Exposed hydrophobic side chains lie among acidic residues and loop backbone on this face of cystatin, a cysteine protease inhibitor, here from carp-like fishes (Cyprinoidei). A binder has to cover that mixed surface without paying too much to strip water from it. The designs below were variants of a 94-residue helical minibinder. Every structure and every verdict on binding came from computation, with no experimental measurement behind it.

Target sequence: MNTEMLKCGEWTPEEPITPEEEDICLKMKSDIEKKAGVTFKAYIPLSFRTQLVSGTNHLVKVYVGVGVCVHAMIYEALPCSGRKMTVTGVQHPKIACEPLIPFGH

Starting binder sequence: NELEELKETAKTFAKIILMLLKMMKKKKMSKEELREYIIIALDMAYLLKEMLKQISEEQVKKLEKLIKAQEKYYEEGGNEEDLDEAIRLAKELV

In silico complex, binder last:
Amino acid sequence: MNTEMLKCGEWTPEEPITPEEEDICLKMKSDIEKKAGVTFKAYIPLSFRTQLVSGTNHLVKVYVGVGVCVHAMIYEALPCSGRKMTVTGVQHPKIACEPLIPFGH
Amino acid sequence: NELEELKETAKTFAKIILMLLKMMKKKKMSKEELREYIIIALDMAYLLKEMLKQISEEQVKKLEKLIKAQEKYYEEGGNEEDLDEAIRLAKELV
């Protein structure tokens, strides 16, 4: 039995935002806005999923006002690579009831 | 299969609503911030209601009580009693 190998590459379930994931969303706000092509007047992180790769992919749901969310994919590099974070994709507009579905293959 | 996905989404929504309400109680927020958070929680509760109509009339009734508590909090200027009631009701949904 090798449960750690089964977790590598798998996406966690969608969970309510944590302080750590909230911080990532806030730091990446301008990069998410750039890819979405808009500036958000409301920006409240709601939930997330993660995937362990060579680093971590963070799939996040952020409320941006009037029942609308943005879903963003954020790659976090390993600590030895300085934990550089890159927004690799966004989906906007989304409604809050739309589940976080991995994208970008 | 689709019903199970809807149930899981509804559970996630209920958890997020509870998280928002708890953050309003624990964090020091301005009146403007509290108003924004309760509006988000209400928006999500209205969407959750539409999901629960396809799942359980019992859960719809519980959610309507939660919505009422949230609306009262919003309309009456942020009474802590109404927030505590909303938190209690949201816990019943998760």
């Amino acid at each position: 039995m090798n449960t750690e190998m089964l977790k590598c590459g798998e996406w966690t379930p969608e969970e309510p935002i944590t302080p750590e994931e909230e911080d990532i969303c806030l730091k990446m706000k301008s990069d998410i806005e750039k890819k979405a092509g808009v500036t958000f007047k409301a920006y409240i992180p709601l939930s997330f999923r993660t995937q362990l790769v060579s680093g971590t992919n963070h799939l996040v749901k952020v409320y941006v006002g009037v029942g609308v969310c943005v879903h963003a994919m954020i790659y976090e590099a390993l600590p030895c690579s300085g934990r550089k974070m890159t927004v690799t994709g966004v989906q906007h507009p989304k409604i809050a009831c739309e589940p976080l579905i991995p994208f970008g293959h | 299969n689709e019903l199970e996905e809807l149930k899981e989404t509804a559970k996630t929504f209920a958890k997020i609503i509870l998280m928002l309400l708890k953050m309003m109680k624990k964090k020091k927020m301005s009146k403007e911030e509290l108003r924004e958070y309760i509006i988000i929680a209400l928006d999500m509760a209205y969407l959750l209601k539409e999901m629960l109509k396809q799942i359980s009339e019992e859960q719809v009734k519980k959610l309507e009580k939660l919505i009422k508590a949230q609306e009262k909090y919003y309309e009456e200027g942020g009474n802590e009693e109404d927030l505590d009631e909303a938190i209690r009701l949201a816990k019943e949904l998760v």

In the starting model, binder helix 1 placed T12 against target E14, F13 against C97, K15 and I16 against P16, M19 against P16 and I17, and L20 against L46. Binder K27, in a loop, formed a salt bridge with target E22. From helix 2, E36 and Y37 met target I44, and I40 met Y63. Each step below was made on, and compared with, the best design up to that point, called the reference.

Step 1 was I16M, in helix 1, and its predicted outcome for target engagement was a large loss. The isoleucine had rested on target P16, whereas the methionine variant could not be placed on the target with confidence. Isoleucine is branched near the backbone and fairly rigid, so a longer, more flexible chain may have fitted that spot poorly.

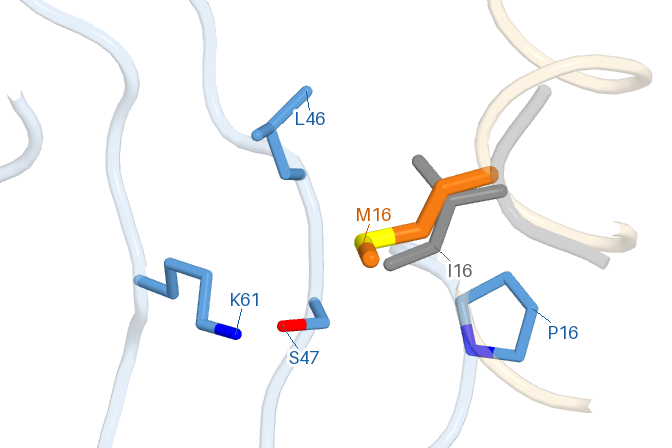
I16M, with the old side chain in gray, the new one in orange, and target P16, L46, S47 and K61 in blue. In every panel, a dashed line is a polar contact in that particular model; a bond that most other predictions lack is treated as absent in the text.

Step 2 made Y37M in helix 2, and versus the reference this variant was predicted to be much the weaker binder. Y37 had lain against I44 on a target strand, and with methionine there was no reliable model of the complex. A broad aromatic ring plausibly covered that exposed isoleucine better than a narrow chain could.

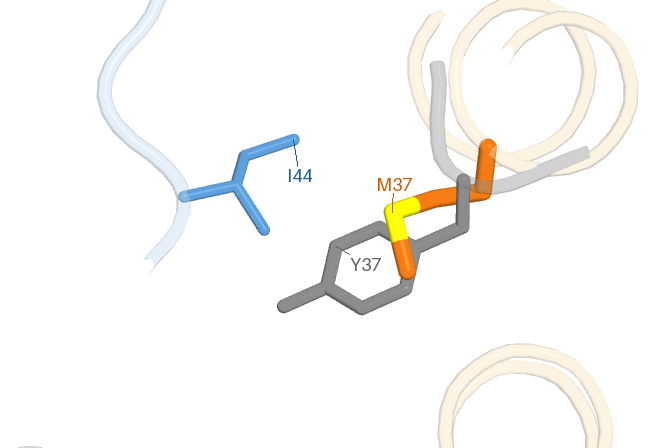
Y37M beside target I44.

Step 3 combined T12Y/E36V, and modelled engagement faded sharply. Binder T12 had contacted target E14, and binder E36 had contacted I44, but the double mutant had no dependable docking arrangement. Extra bulk at position 12 or valine's low helix propensity at position 36 could have been responsible, and this step could not separate them.

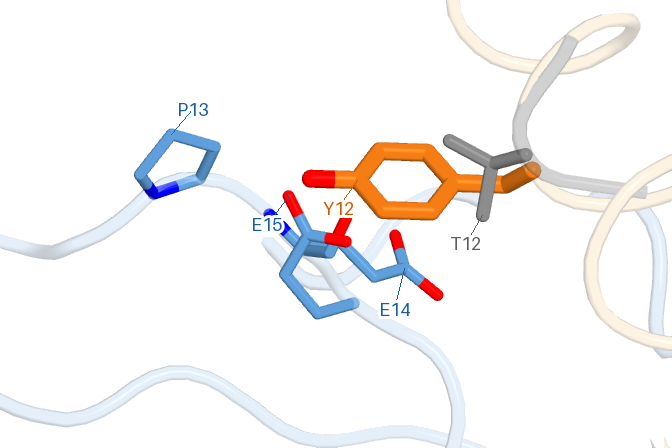
T12Y laid onto the earlier design's pose, near target P13, E14 and E15.

Step 4 put K15Y on the binder, and predicted affinity decreased relative to the reference. The helix 1 lysine had leaned on target P16, presumably through its hydrocarbon stem. The tyrosine variant's position on the target was uncertain, so its contacts offered no explanation.

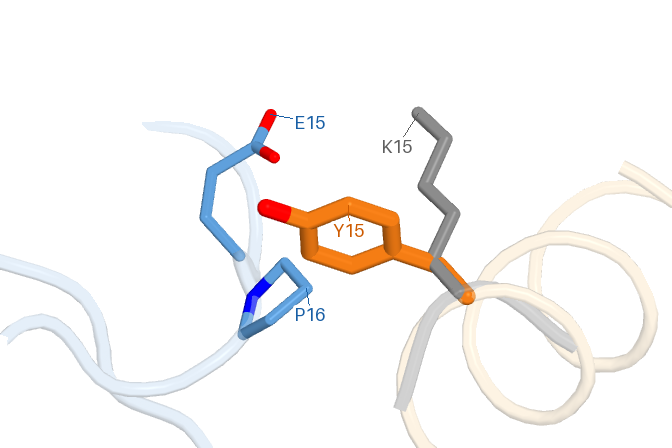
K15Y overlaid on the earlier design's pose, with target E15 and P16.

Step 5 introduced M51R in helix 2, which seemed favorable to binding in the prediction. M51 had made no consistent contact, while the arginine grazed target C97, E98 and P99. A long, positively charged side chain may have suited a loop offering an acidic residue and backbone carbonyls, although no salt bridge appeared. M51R was carried forward in the new reference.

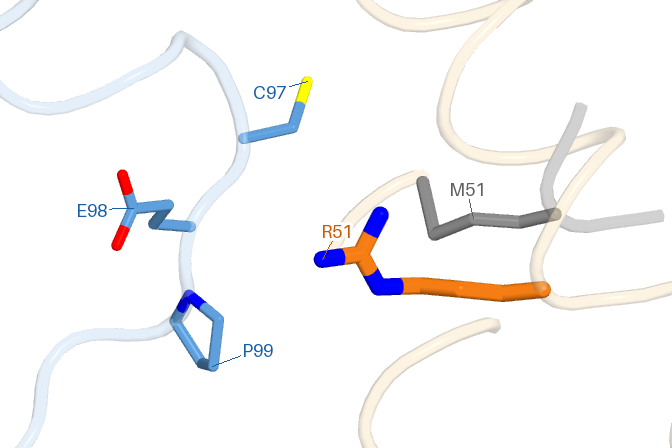
M51R beside target C97, E98 and P99.

Step 6 tried I16M on this reference, and the computed result was a large loss of engagement. Here I16 had contacted target S47 as well as P16, and methionine again left the binder without a trustworthy placement. The arginine on the other helix evidently did not compensate.

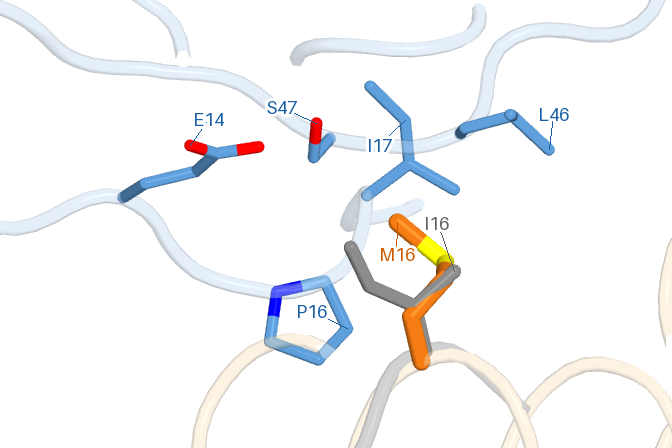
I16M laid onto the earlier design's pose, among target E14, P16, I17, L46 and S47.

Step 7 made F13N in helix 1, giving what was predicted to be a far stronger binder than the reference. Phenylalanine had simply rested against target C97. Asparagine kept that contact and added a hydrogen bond to the C97 backbone. Binder T9 also settled onto target P99 and binder R51 onto C97, while binder E36 lost its contact with I44.

Loop backbone often has hydrogen-bonding groups left free, and a phenyl ring can cover them without satisfying them. The smaller amide probably supplied a partner and let neighboring residues approach the loop. The reference became F13N/M51R.

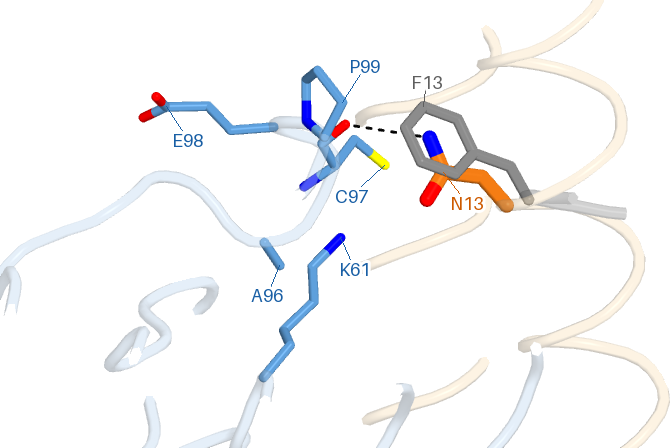
F13N with target K61, A96, C97, E98 and P99.

Step 8 was Y37N, and engagement was expected to fall steeply. Where the tyrosine had covered target I44, asparagine only brushed it, and binder I16 lost its contact with target P16. The amide that had suited a stretch of backbone was probably too short and too polar for a hydrophobic side chain.

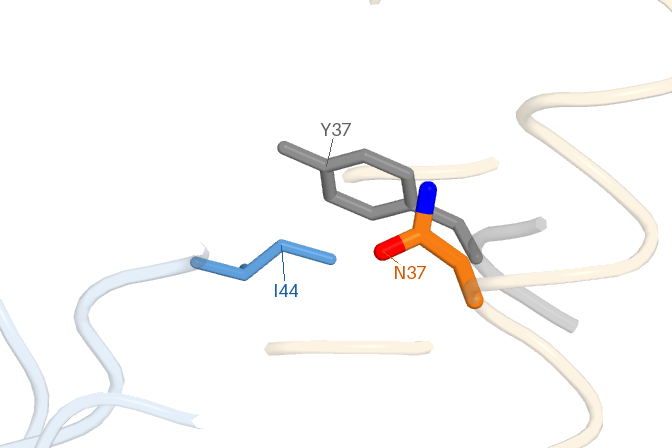
Y37N next to target I44.

Step 9 placed I40L/D43N on helix 2, and computed affinity dropped below that of the reference. L40 contacted target I44 and Y63 just as I40 had. Binder D43, however, had been hydrogen-bonded to Y63, and N43 found no lasting partner. Binder L47 also came off target I95, while E36 regained I44. A carboxylate generally accepts a hydrogen bond from tyrosine more strongly than an amide does, but either mutation could have caused the decline.

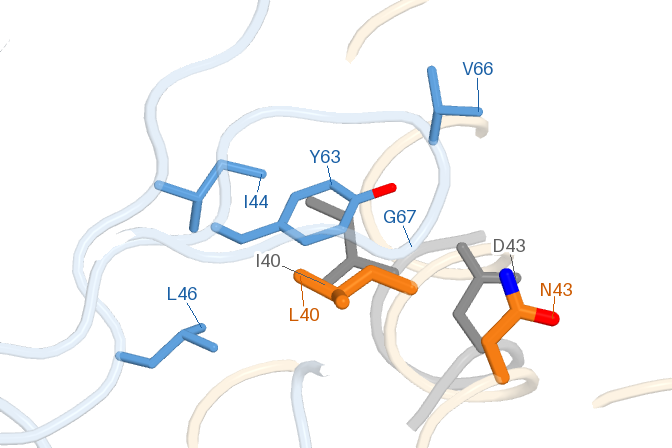
I40L/D43N with target I44, L46, Y63, V66 and G67.

Step 10 tested I40L alone, and in the model it appeared unfavorable to binding. Leucine again reached target I44 and Y63, and binder E36 again picked up I44. Yet the hydrogen bond from binder D43 to Y63 disappeared even with the aspartate present, as did the packing of binder R51 against C97. Moving the side chain's branch point may have shifted how helix 2 sat on the target. Since I40L was enough to do harm, the previous loss could not be pinned on D43N.

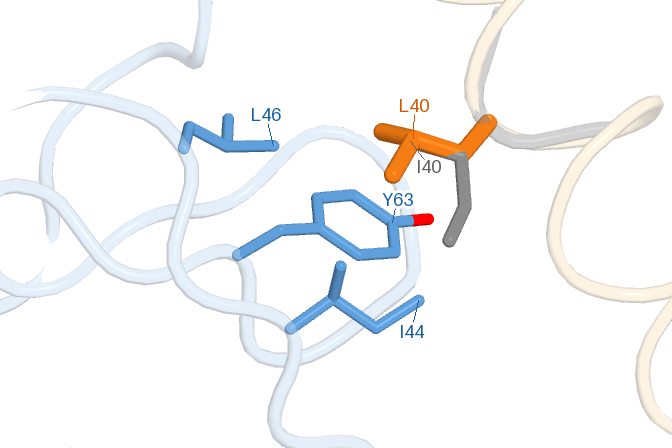
I40L against target I44, L46 and Y63.

Step 11 was T12K, and the predicted outcome was a large loss. Threonine had sat against target E14, but lysine made only glancing contact, and binder I16 slipped off target P16. Lysine beside glutamate looks attractive on paper, yet no salt bridge formed. This helix 1 position may have needed a compact side chain more than a complementary charge, a reading also compatible with T12Y/E36V.

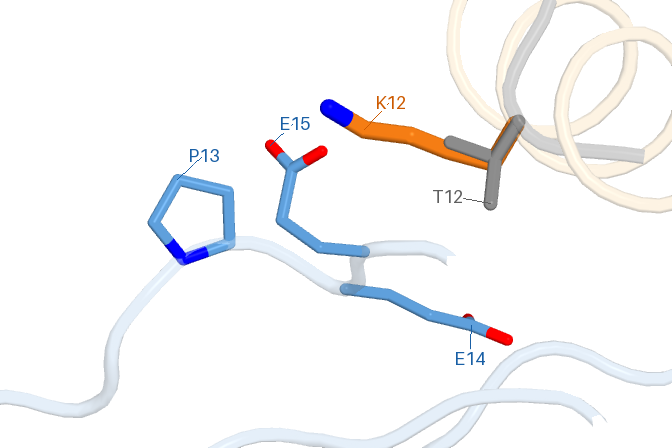
T12K near target P13, E14 and E15.

Step 12 made T9I in helix 1, and the variant was predicted to bind about as well as the reference. Threonine and isoleucine each lay against target P99, suggesting that the hydroxyl was dispensable and the extra hydrocarbon added little. The reference kept T9.

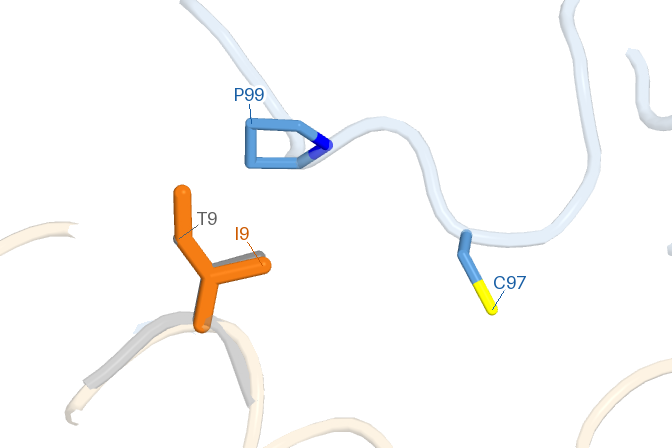
T9I beside target C97 and P99.

Step 13 put I16M into the F13N/M51R reference, and predicted engagement weakened greatly. Isoleucine had contacted target P16, L46 and S47. Methionine retained P16 and L46 but missed S47, and binder N13 lost its packing against C97. Methionine was hydrophobic enough to make contact, so shape was the likelier problem, with effects that apparently reached a helical turn away.

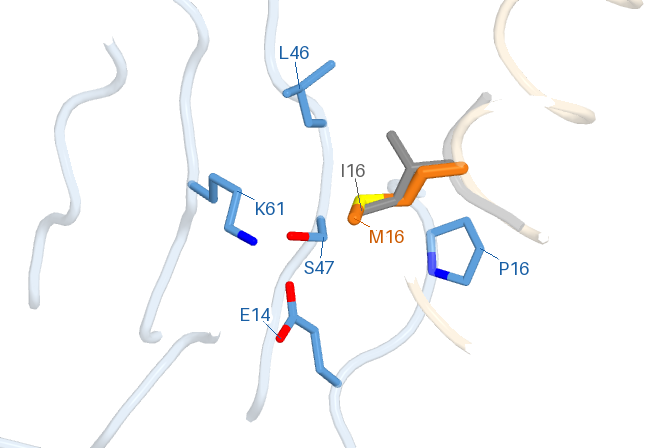
I16M among target E14, P16, L46, S47 and K61.

Step 14 introduced D43P, and modelled affinity fell far below that of the reference. The hydrogen bond to target Y63 vanished and proline made no stable contact of its own, although binder I40 gained one with L46. Proline also lacks the backbone NH that a helix uses for hydrogen bonding, so distortion of helix 2 may have added to the cost of removing the carboxylate.

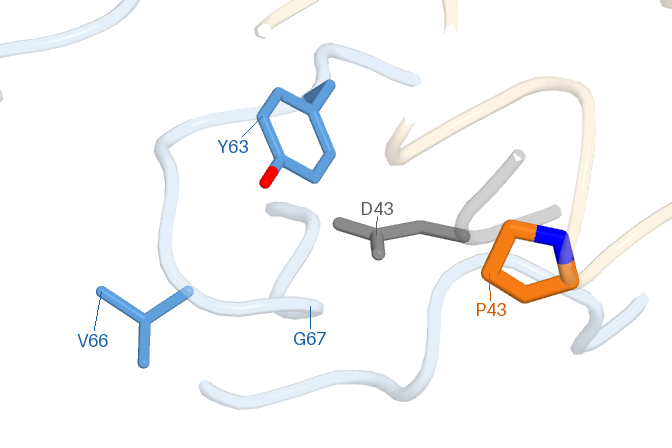
D43P with target Y63, V66 and G67.

Step 15 applied Y37M to the same reference, where it seemed strongly unfavorable to predicted binding. Tyrosine had contacted target I44, while methionine held no steady contact with the target. Together with Y37N, this suggested that the position depended on the ring's size and shape, which neither a small amide nor a flexible hydrophobic chain reproduced.

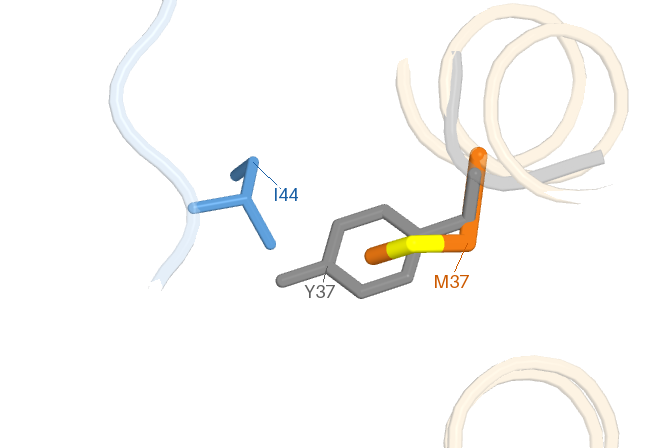
Y37M shown with target I44.

Step 16 combined M19N/K27R, and the computed outcome was an improvement in engagement. In helix 1, M19 had touched target P16, I17 and L46. N19 stayed against P16 and formed a hydrogen bond to the I17 backbone. In the binder's loop, K27 no longer held its starting salt bridge in the reference, and R27 restored that link to target E22. Binder E36 regained I44, while I16 lost P16.

The backbone hydrogen bond and arginine's ability to pair with a carboxylate were both plausible contributors, but neither mutation was tested alone. The gain also cautioned against blaming the Y37N and T12K results solely on binder I16 leaving target P16. Both mutations were carried forward.

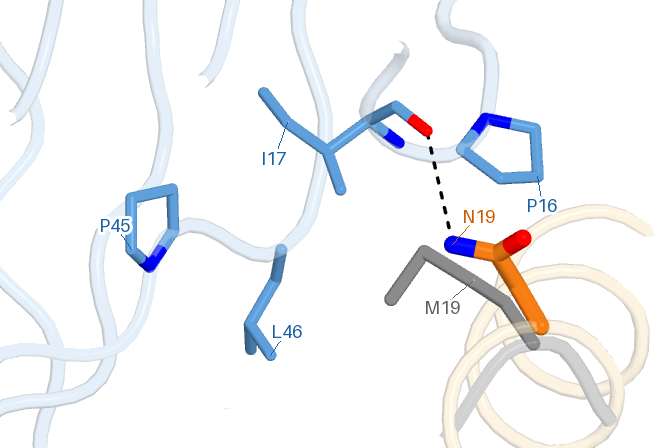
M19N with target P16, I17, P45 and L46.

Step 17 made T9S/E36I, and versus the reference this was predicted to be a roughly equal binder. T9 had rested on target P99, whereas serine only skimmed C97 and P99. I36 likewise made lighter contact with target I44 than E36 had, and binder R51 lost its packing against C97. These contacts may have contributed little, though opposing effects could not be excluded. Neither mutation was kept.

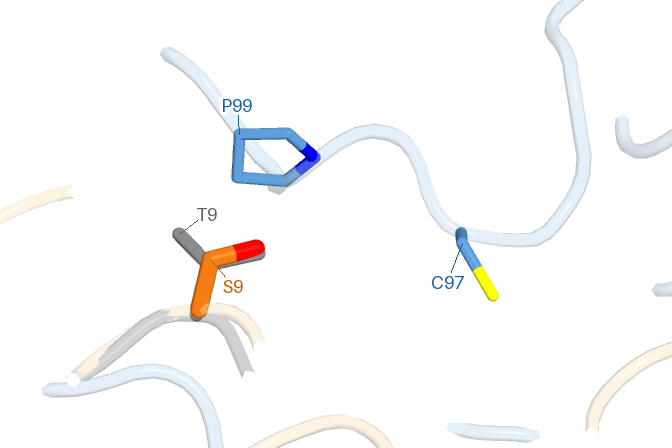
T9S near target C97 and P99.

The best design overall was F13N/M19N/K27R/M51R, which ranked far above the start in predicted binding and had a confidently modelled interface.

Final binder sequence: NELEELKETAKTNAKIILNLLKMMKKRKMSKEELREYIIIALDMAYLLKERLKQISEEQVKKLEKLIKAQEKYYEEGGNEEDLDEAIRLAKELV

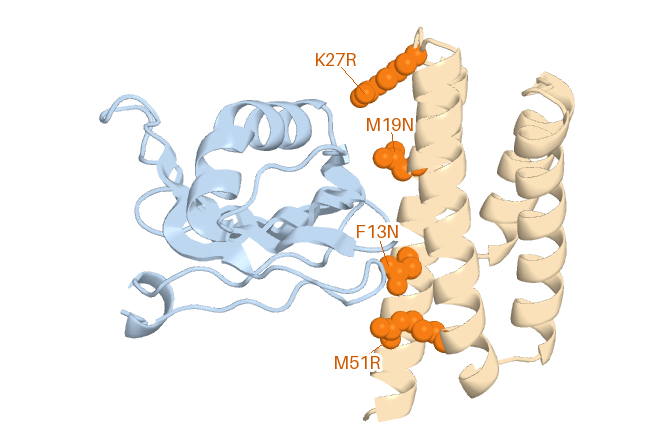
The whole final complex, with the target in pale blue, the binder in pale orange, and the side chains that differ from the start as orange spheres.

For this target, the predictions favored a closely fitted hydrophobic center over the strands. That meant isoleucine at binder position 16 against target L46 and S47, tyrosine at 37 over I44, and isoleucine at 40 against I44 and Y63. Binder L20 and M44 also covered target L46, and L47 lay along I95, A96 and C97, although those binder positions were never varied.

Around that center, the models favored polar side chains with specific partners. The clearest case was asparagine at binder position 13, bonded to the backbone of target C97, which arginine at 51 also hydrogen-bonded in the final model. Asparagine at 19 and arginine at 27 were favored as a pair, reaching the target's I17 backbone and E22 respectively. The best design also kept a compact threonine at 12 against target E14, and aspartate at 43 bonded to target Y63 and the G67 backbone. Binder position 9 appeared tolerant, as did 36 on thinner evidence.

The predictions argued against methionine at binder positions 16 or 37, asparagine at 37, leucine at 40, lysine at 12, tyrosine at 15 and proline at 43. They favored preserving side-chain shape over the target's strands, even against swaps that looked conservative, and offering hydrogen bonds where its loops exposed their backbone.